# Exploring a nanobody interface with small archaeal modifier protein 2

Target, small archaeal modifier protein 2 from Pyrococcus furiosus: MKMIKVKVIGRNIEKEIEWREGMKVRDILRAVGFNTESAIAKVNGKVVLEDDEVKDGDFVEVIPVVSGG

Starting nanobody, numbered sequentially along its chain: QVQLQESGGGLVQPGGSLRLSCAASGFTDDDQDDYWVRQAPEKGLEWVSVIYWSDGSIYYADSVKGRFTVSRDNAKNTLYLQMNSLKPEDAAQYYCAKDLYDDGEPAALVRGQGTQVTVSS

Every structure here, and every gain, loss or lack of change, is computed rather than measured.

## 1. T28S+Y52E+E105D

Problem: Binder Y52, in CDR2, grazes target K42, G45 and V47, while binder T28 and E105 make no lasting contact. What does T28S+Y52E+E105D do?

Solution: The combination is predicted to be harmful, so the starting sequence remains the working design. None of the new residues holds a contact, and these small differences do not reveal which mutation is responsible.

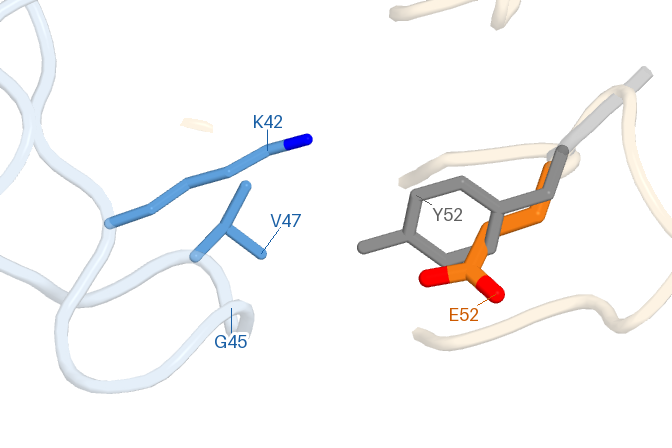
Y52E is shown with the old side chain gray, the new one orange, and target K42, G45 and V47 blue. In every panel, a dashed line is a polar contact in that particular model; the text counts only contacts that most of the models share.

## 2. Y52Q+A108W

Problem: Binder A108, in CDR3, rests against target V66, and binder Y52 skims target K42, G45 and V47. How does Y52Q+A108W fare?

Solution: This candidate is expected to be a much weaker binder and is dropped. No reliable bound arrangement emerges. Tryptophan may be too large for alanine's place, though its effect is not isolated.

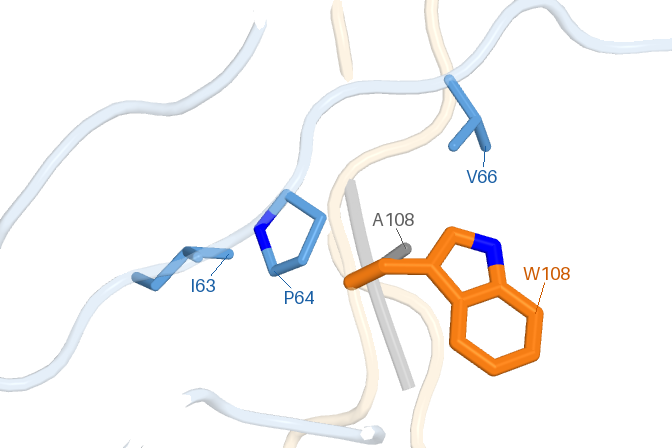
A108W is shown with target I63, P64 and V66.

## 3. Y35F+V110W

Problem: Binder Y35, in CDR1, lies against target I40 and hydrogen-bonds to K42. Binder V110, in CDR3, brushes target V66, S67 and G68. What follows from Y35F+V110W?

Solution: The pair is predicted to be harmless but offers no gain and is not kept. F35 contacts target I40 and V47 but lacks the hydrogen-bonding hydroxyl. W110 covers target V66, S67 and G68, while binder R111 loses its backbone bond to G68. Added packing may offset the lost bonds.

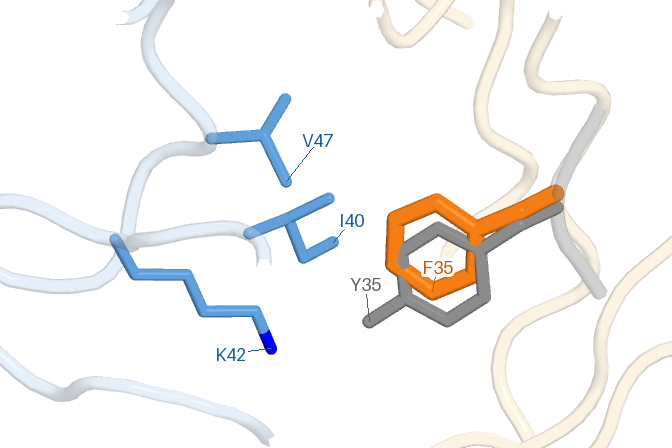
Y35F appears beside target I40, K42 and V47.

## 4. A107W+L109Y

Problem: In CDR3, A107 lightly touches target I9, G10 and P64. Binder L109 nestles among target I40, I63 and V65, with backbone hydrogen bonds to P64 and V66. What does A107W+L109Y bring?

Solution: It is predicted to destabilize the complex greatly and is discarded. The binder cannot be placed with confidence. Extra bulk at either position, or a hydroxyl among hydrophobic side chains, could be the cause.

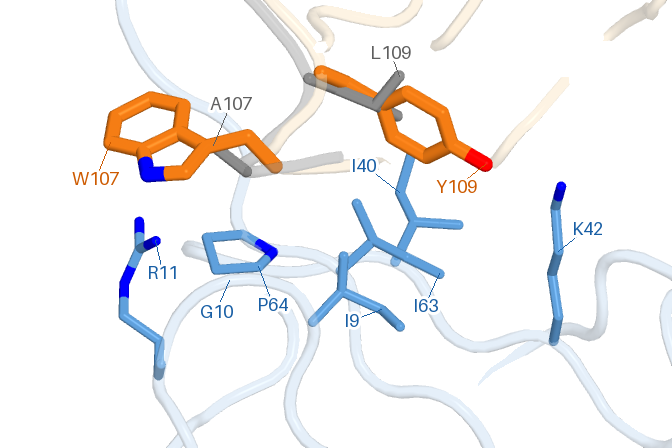
L109Y and A107W are drawn with target residues including I9, G10, I40 and I63.

## 5. A107M+V110N

Problem: Binder A107 has only glancing contact with target I9, G10 and P64, as does binder V110 with target V66, S67 and G68. Does A107M+V110N matter?

Solution: The predicted effect is neutral, and the working design stays. M107 meets target G10, and N110 hydrogen-bonds to the backbone of target G68 and G69. Binder Y35 and R111 lose their respective bonds to target K42 and G68, perhaps cancelling the gains.

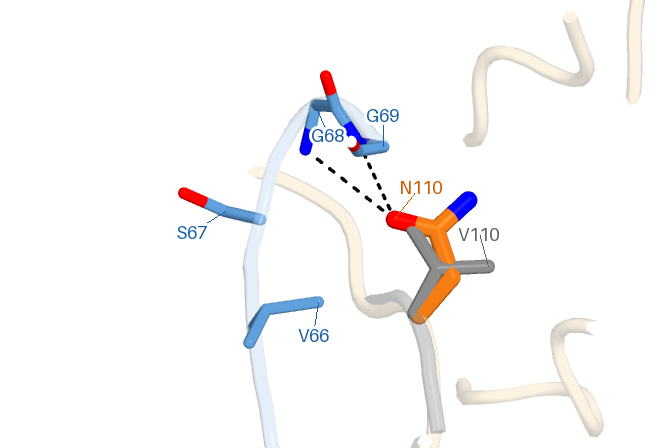
V110N is shown with target V66, S67, G68 and G69.

## 6. Y52E

Problem: Binder Y52 sits at the fringe of target K42, G45 and V47. What does Y52E do alone?

Solution: It is predicted to be harmless, without earning a place in the working design. E52 holds no contact, while gains and losses elsewhere may balance. Candidate 1's penalty therefore probably involves its other mutations or their combination.

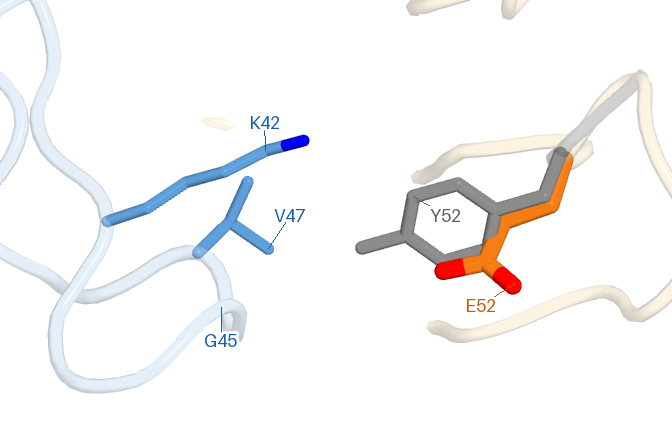
Y52E appears with target K42, G45 and V47.

## 7. D30N+A107V

Problem: Binder D30, in CDR1, has no steady partner, and binder A107 just reaches target I9, G10 and P64. How does D30N+A107V compare?

Solution: This candidate is expected to be a stronger binder and becomes the working design. V107 settles against target G10, where the lack of a side chain plausibly lets a compact hydrophobic group approach the backbone. N30 makes no lasting contact, but removing a negative charge may contribute.

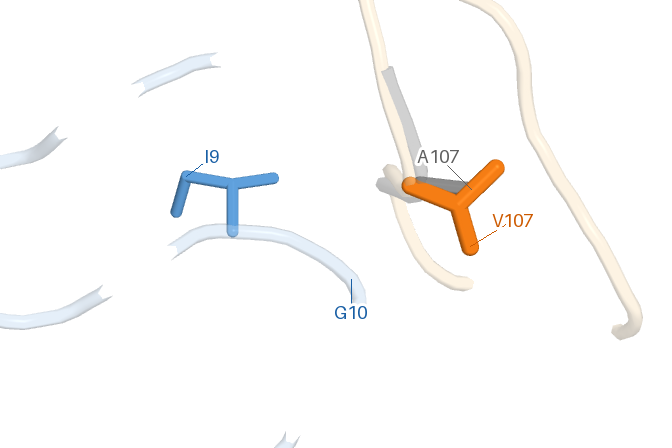
A107V is drawn beside target I9 and G10.

## 8. S54K+D103G

Problem: Neither S54 in CDR2 nor D103 in CDR3 steadily touches the target. What comes of S54K+D103G?

Solution: Predicted binding is essentially unchanged, and the pair is not retained. Both new residues also lack stable contacts, which may explain the tolerance. Elsewhere, binder G44 gains a hydrogen bond to target E50 as binder Y35 loses its bond to target K42.

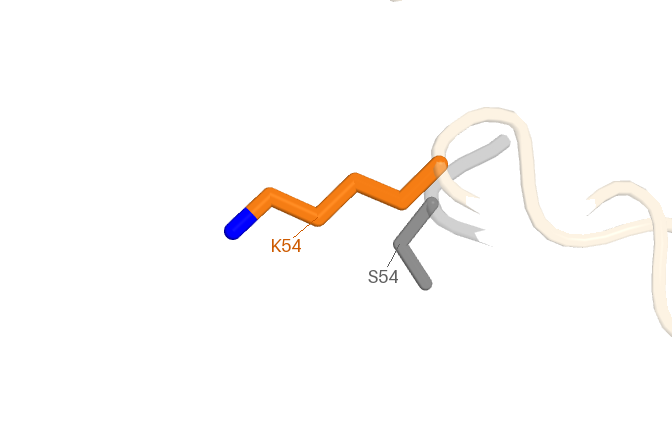
S54K is shown with no target residue near enough to draw.

## 9. Y35T+Y52K+V110I

Problem: Binder Y35 now contacts target I40 and V47 and bonds to K42. Binder Y52 grazes target K42, G45, K46 and V47, and binder V110 leans on target V66. What does Y35T+Y52K+V110I do?

Solution: The set is predicted to destabilize the complex and is rejected. I110 reaches target V66 and G68, but T35 loses the tyrosine's contacts and K52 puts positive charge near target K42. Binder D33 also loses its salt bridge to that lysine. Lost packing and repulsion are both plausible causes.

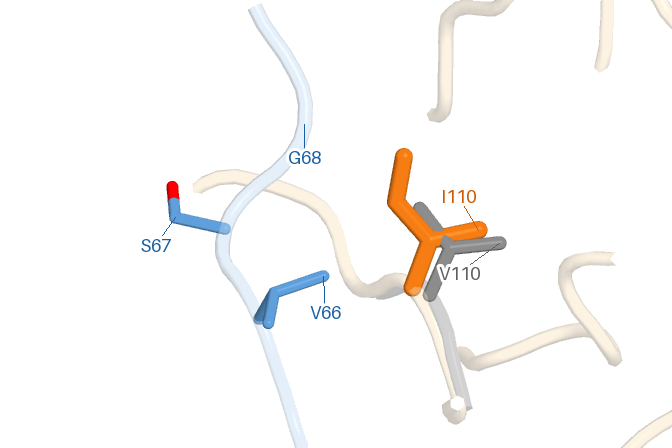
V110I appears with target V66, S67 and G68.

## 10. Y52Q

Problem: Binder Y52 still brushes target K42, G45, K46 and V47. What happens with Y52Q alone?

Solution: A weaker binder is expected, so tyrosine stays. Q52 has no stable contact and, despite gains elsewhere, binder D33 and Y35 lose their links to target K42. Y35 also leaves target I40. The ring may support its neighbors, though the neutral Y52E suggests this depends on the replacement or the surrounding sequence.

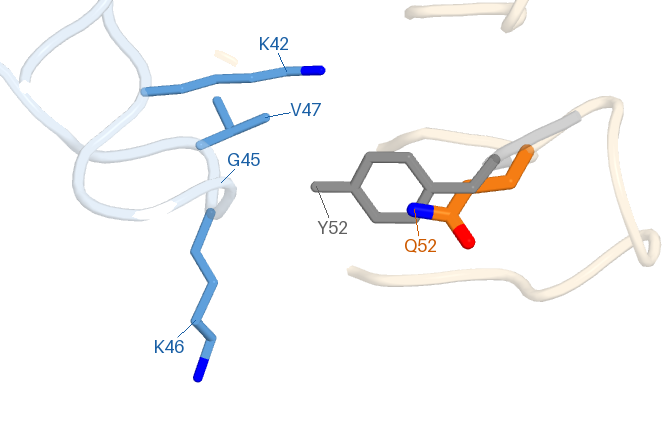
Y52Q is shown with target K42, G45, K46 and V47.

## 11. D34E

Problem: Binder D34, in CDR1, makes no lasting target contact. What is the effect of D34E, which lengthens the side chain and keeps its charge?

Solution: The mutation is predicted to be slightly helpful and is carried forward. E34 has no steady partner either, so the contacts leave this small gain unexplained.

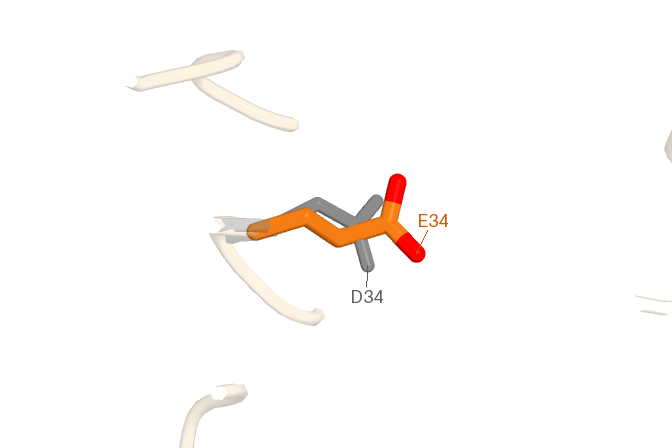
D34E appears without any target residue close enough to draw.

## 12. Y59E+L109F

Problem: Binder Y59, in CDR2, skims target K46. Binder L109 fits against target I40, I63 and V65 and pairs its backbone with P64 and V66. How does Y59E+L109F fare?

Solution: The pair is predicted to be very harmful and is dropped. E59 forms a salt bridge with target K46, and F109 keeps leucine's partners. However, binder Y35 leaves target I40, and binder L45 loses its backbone bond to target T36 and its packing against E37. The larger ring may displace these neighbors, although Y59E could share the blame.

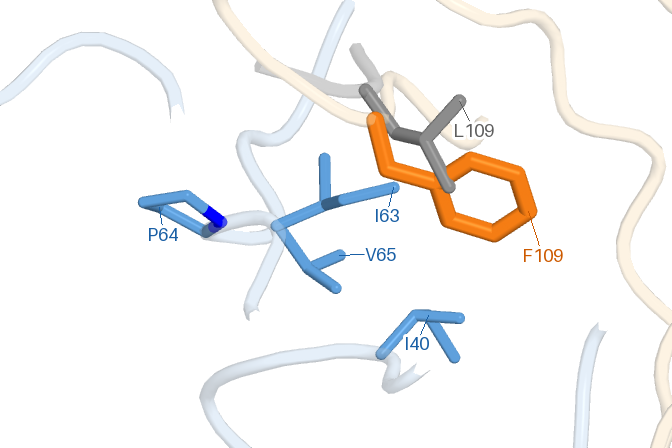
L109F is drawn with target I40, I63, P64 and V65.

## 13. D31K+D103G+P106Y

Problem: Binder D31 and D103 lack steady contacts, while P106, in CDR3, lightly touches target I9 and G10. What does D31K+D103G+P106Y yield?

Solution: It is predicted to stabilize the complex and becomes the working design. Y106 lies against target I9, plausibly giving that hydrophobic side chain a broader surface than proline does. K31 and G103 hold no contacts, but altered charge or loop flexibility could also matter.

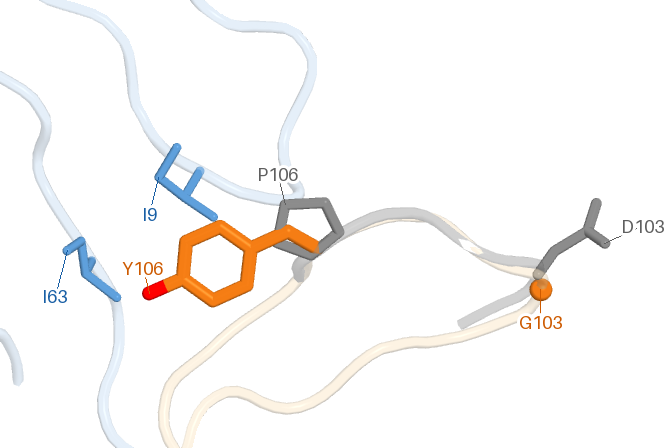
P106Y and D103G are shown with target I9 and I63.

## 14. Y35F

Problem: In this working design, binder Y35 rests on target I40 and V47 without a hydrogen bond to K42. What does removing its hydroxyl through Y35F do?

Solution: The change is predicted to be harmful, and tyrosine is retained. F35 touches the same residues, so the contacts offer no clear reason. In candidate 3, V110W or the different background may have masked this cost.

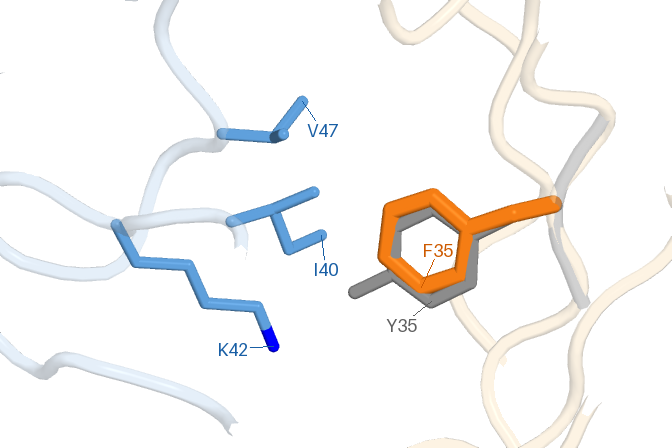
Y35F is drawn with target I40, K42 and V47.

## 15. K31D+E34D+V107A

Problem: Binder K31 and E34 have no steady partners, and binder V107 sits against target G10. What happens when K31D+E34D+V107A restores their starting identities?

Solution: The result is expected to be a weaker binder and is set aside. A107 only grazes target I9, G10 and P64, and neither aspartate holds a contact. This fits a packing role for valine, without separating it from the CDR1 mutations.

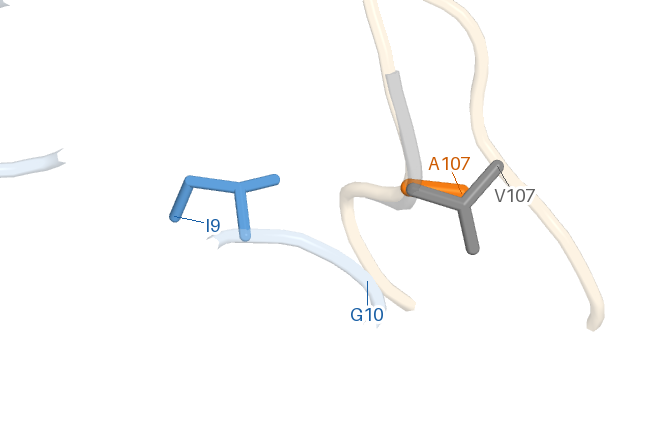
V107A appears beside target I9 and G10.

## 16. K31D+A108G

Problem: Binder A108 contacts target V66, whereas binder K31 has no lasting partner. How does K31D+A108G compare?

Solution: These mutations are predicted to destabilize the complex and are not kept. G108 gives up target V66 and merely brushes I9, I63 and P64. Binder D33 loses its salt bridge to target K42, and binder Y52 its hydrogen bond to the backbone of target V47. Glycine may loosen the loop, though the charge reversal could contribute.

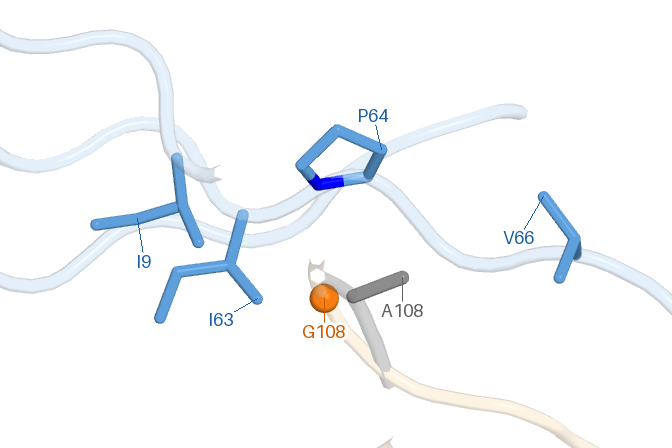
A108G is shown with target I9, I63, P64 and V66.

## 17. Y106I+V107H+L109F

Problem: Binder Y106 and V107 meet target I9 and G10, respectively. Binder L109 lies among target I40, I63 and V65, with backbone bonds to P64 and V66. What does Y106I+V107H+L109F do?

Solution: A far weaker binder is expected, so the working design stands. No trustworthy placement is found. Every candidate with an aromatic residue at 109 fares badly, suggesting crowding, though each carries other mutations.

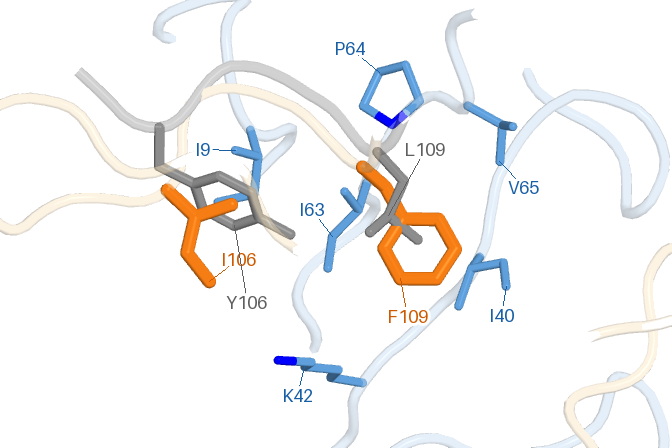
L109F and Y106I appear with target residues including I9, I40, I63 and V65.

## 18. V50F+Y52L+V107T

Problem: In CDR2, V50 just reaches target V47, whose backbone hydrogen-bonds with binder Y52. Binder V107 contacts target G10. What follows from V50F+Y52L+V107T?

Solution: The combination is predicted to be harmful and is not adopted. F50 presses against target V47 and T107 still meets target G10, but L52 cannot make tyrosine's hydrogen bond. Binder D33, Y35 and W47 lose contact with target K42, V47 and V48, respectively. These losses may outweigh the added packing.

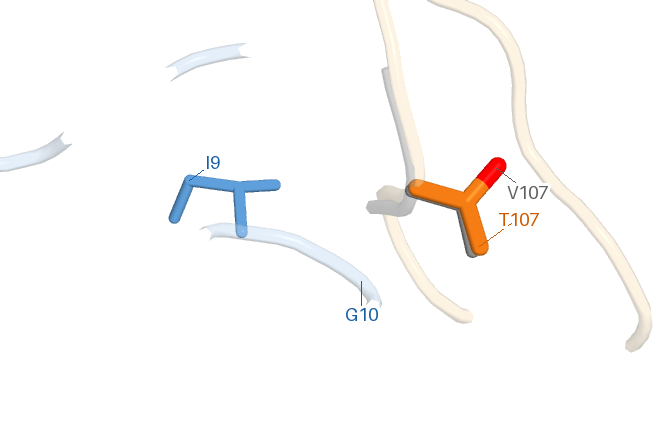
V107T is drawn with target I9 and G10.

## What this target wants from a binder

The best design is candidate 13, which carries D30N+D31K+D34E+D103G+P106Y+A107V and is expected to be a much stronger binder than the start.

Its sequence is: QVQLQESGGGLVQPGGSLRLSCAASGFTDNKQDEYWVRQAPEKGLEWVSVIYWSDGSIYYADSVKGRFTVSRDNAKNTLYLQMNSLKPEDAAQYYCAKDLYDGGEYVALVRGQGTQVTVSS

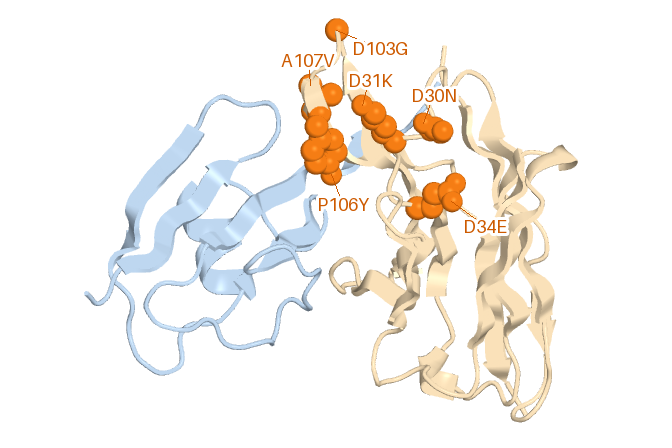
The whole final complex shows the target in pale blue, the binder in pale orange, and side chains that differ from the start as orange spheres.

The predictions favor a CDR3 that pairs with the target's last strand. In the confidently modelled interface, binder L109 and R111 make backbone hydrogen bonds along target P64, V66 and G68, while the leucine fits against target I40, I63 and V65. Binder A108 and V110 supply small hydrophobic groups to target V66. An aromatic residue at binder 106 and valine at 107 appear to suit target I9 and G10, although each arrives alongside other mutations.

In the framework, L45 bonds to the backbone of target T36 and contacts E37, I40 and V65, while binder W47 covers target V47, V48 and L49. Neither binder position is varied. Tyrosine is favored at binder 35, against target I40 and V47, and at binder 52, where it bonds to the backbone of target V47. Acidic binder D33 complements target K42.

The predictions argue against aromatic bulk at binder 108 or 109, glycine at 108, threonine at 35 and positive charge beside target K42, though these warnings all come from combined mutations. They favor modest added packing that preserves the existing interface, since a new salt bridge or larger ring can accompany a poorer result when neighboring contacts are lost.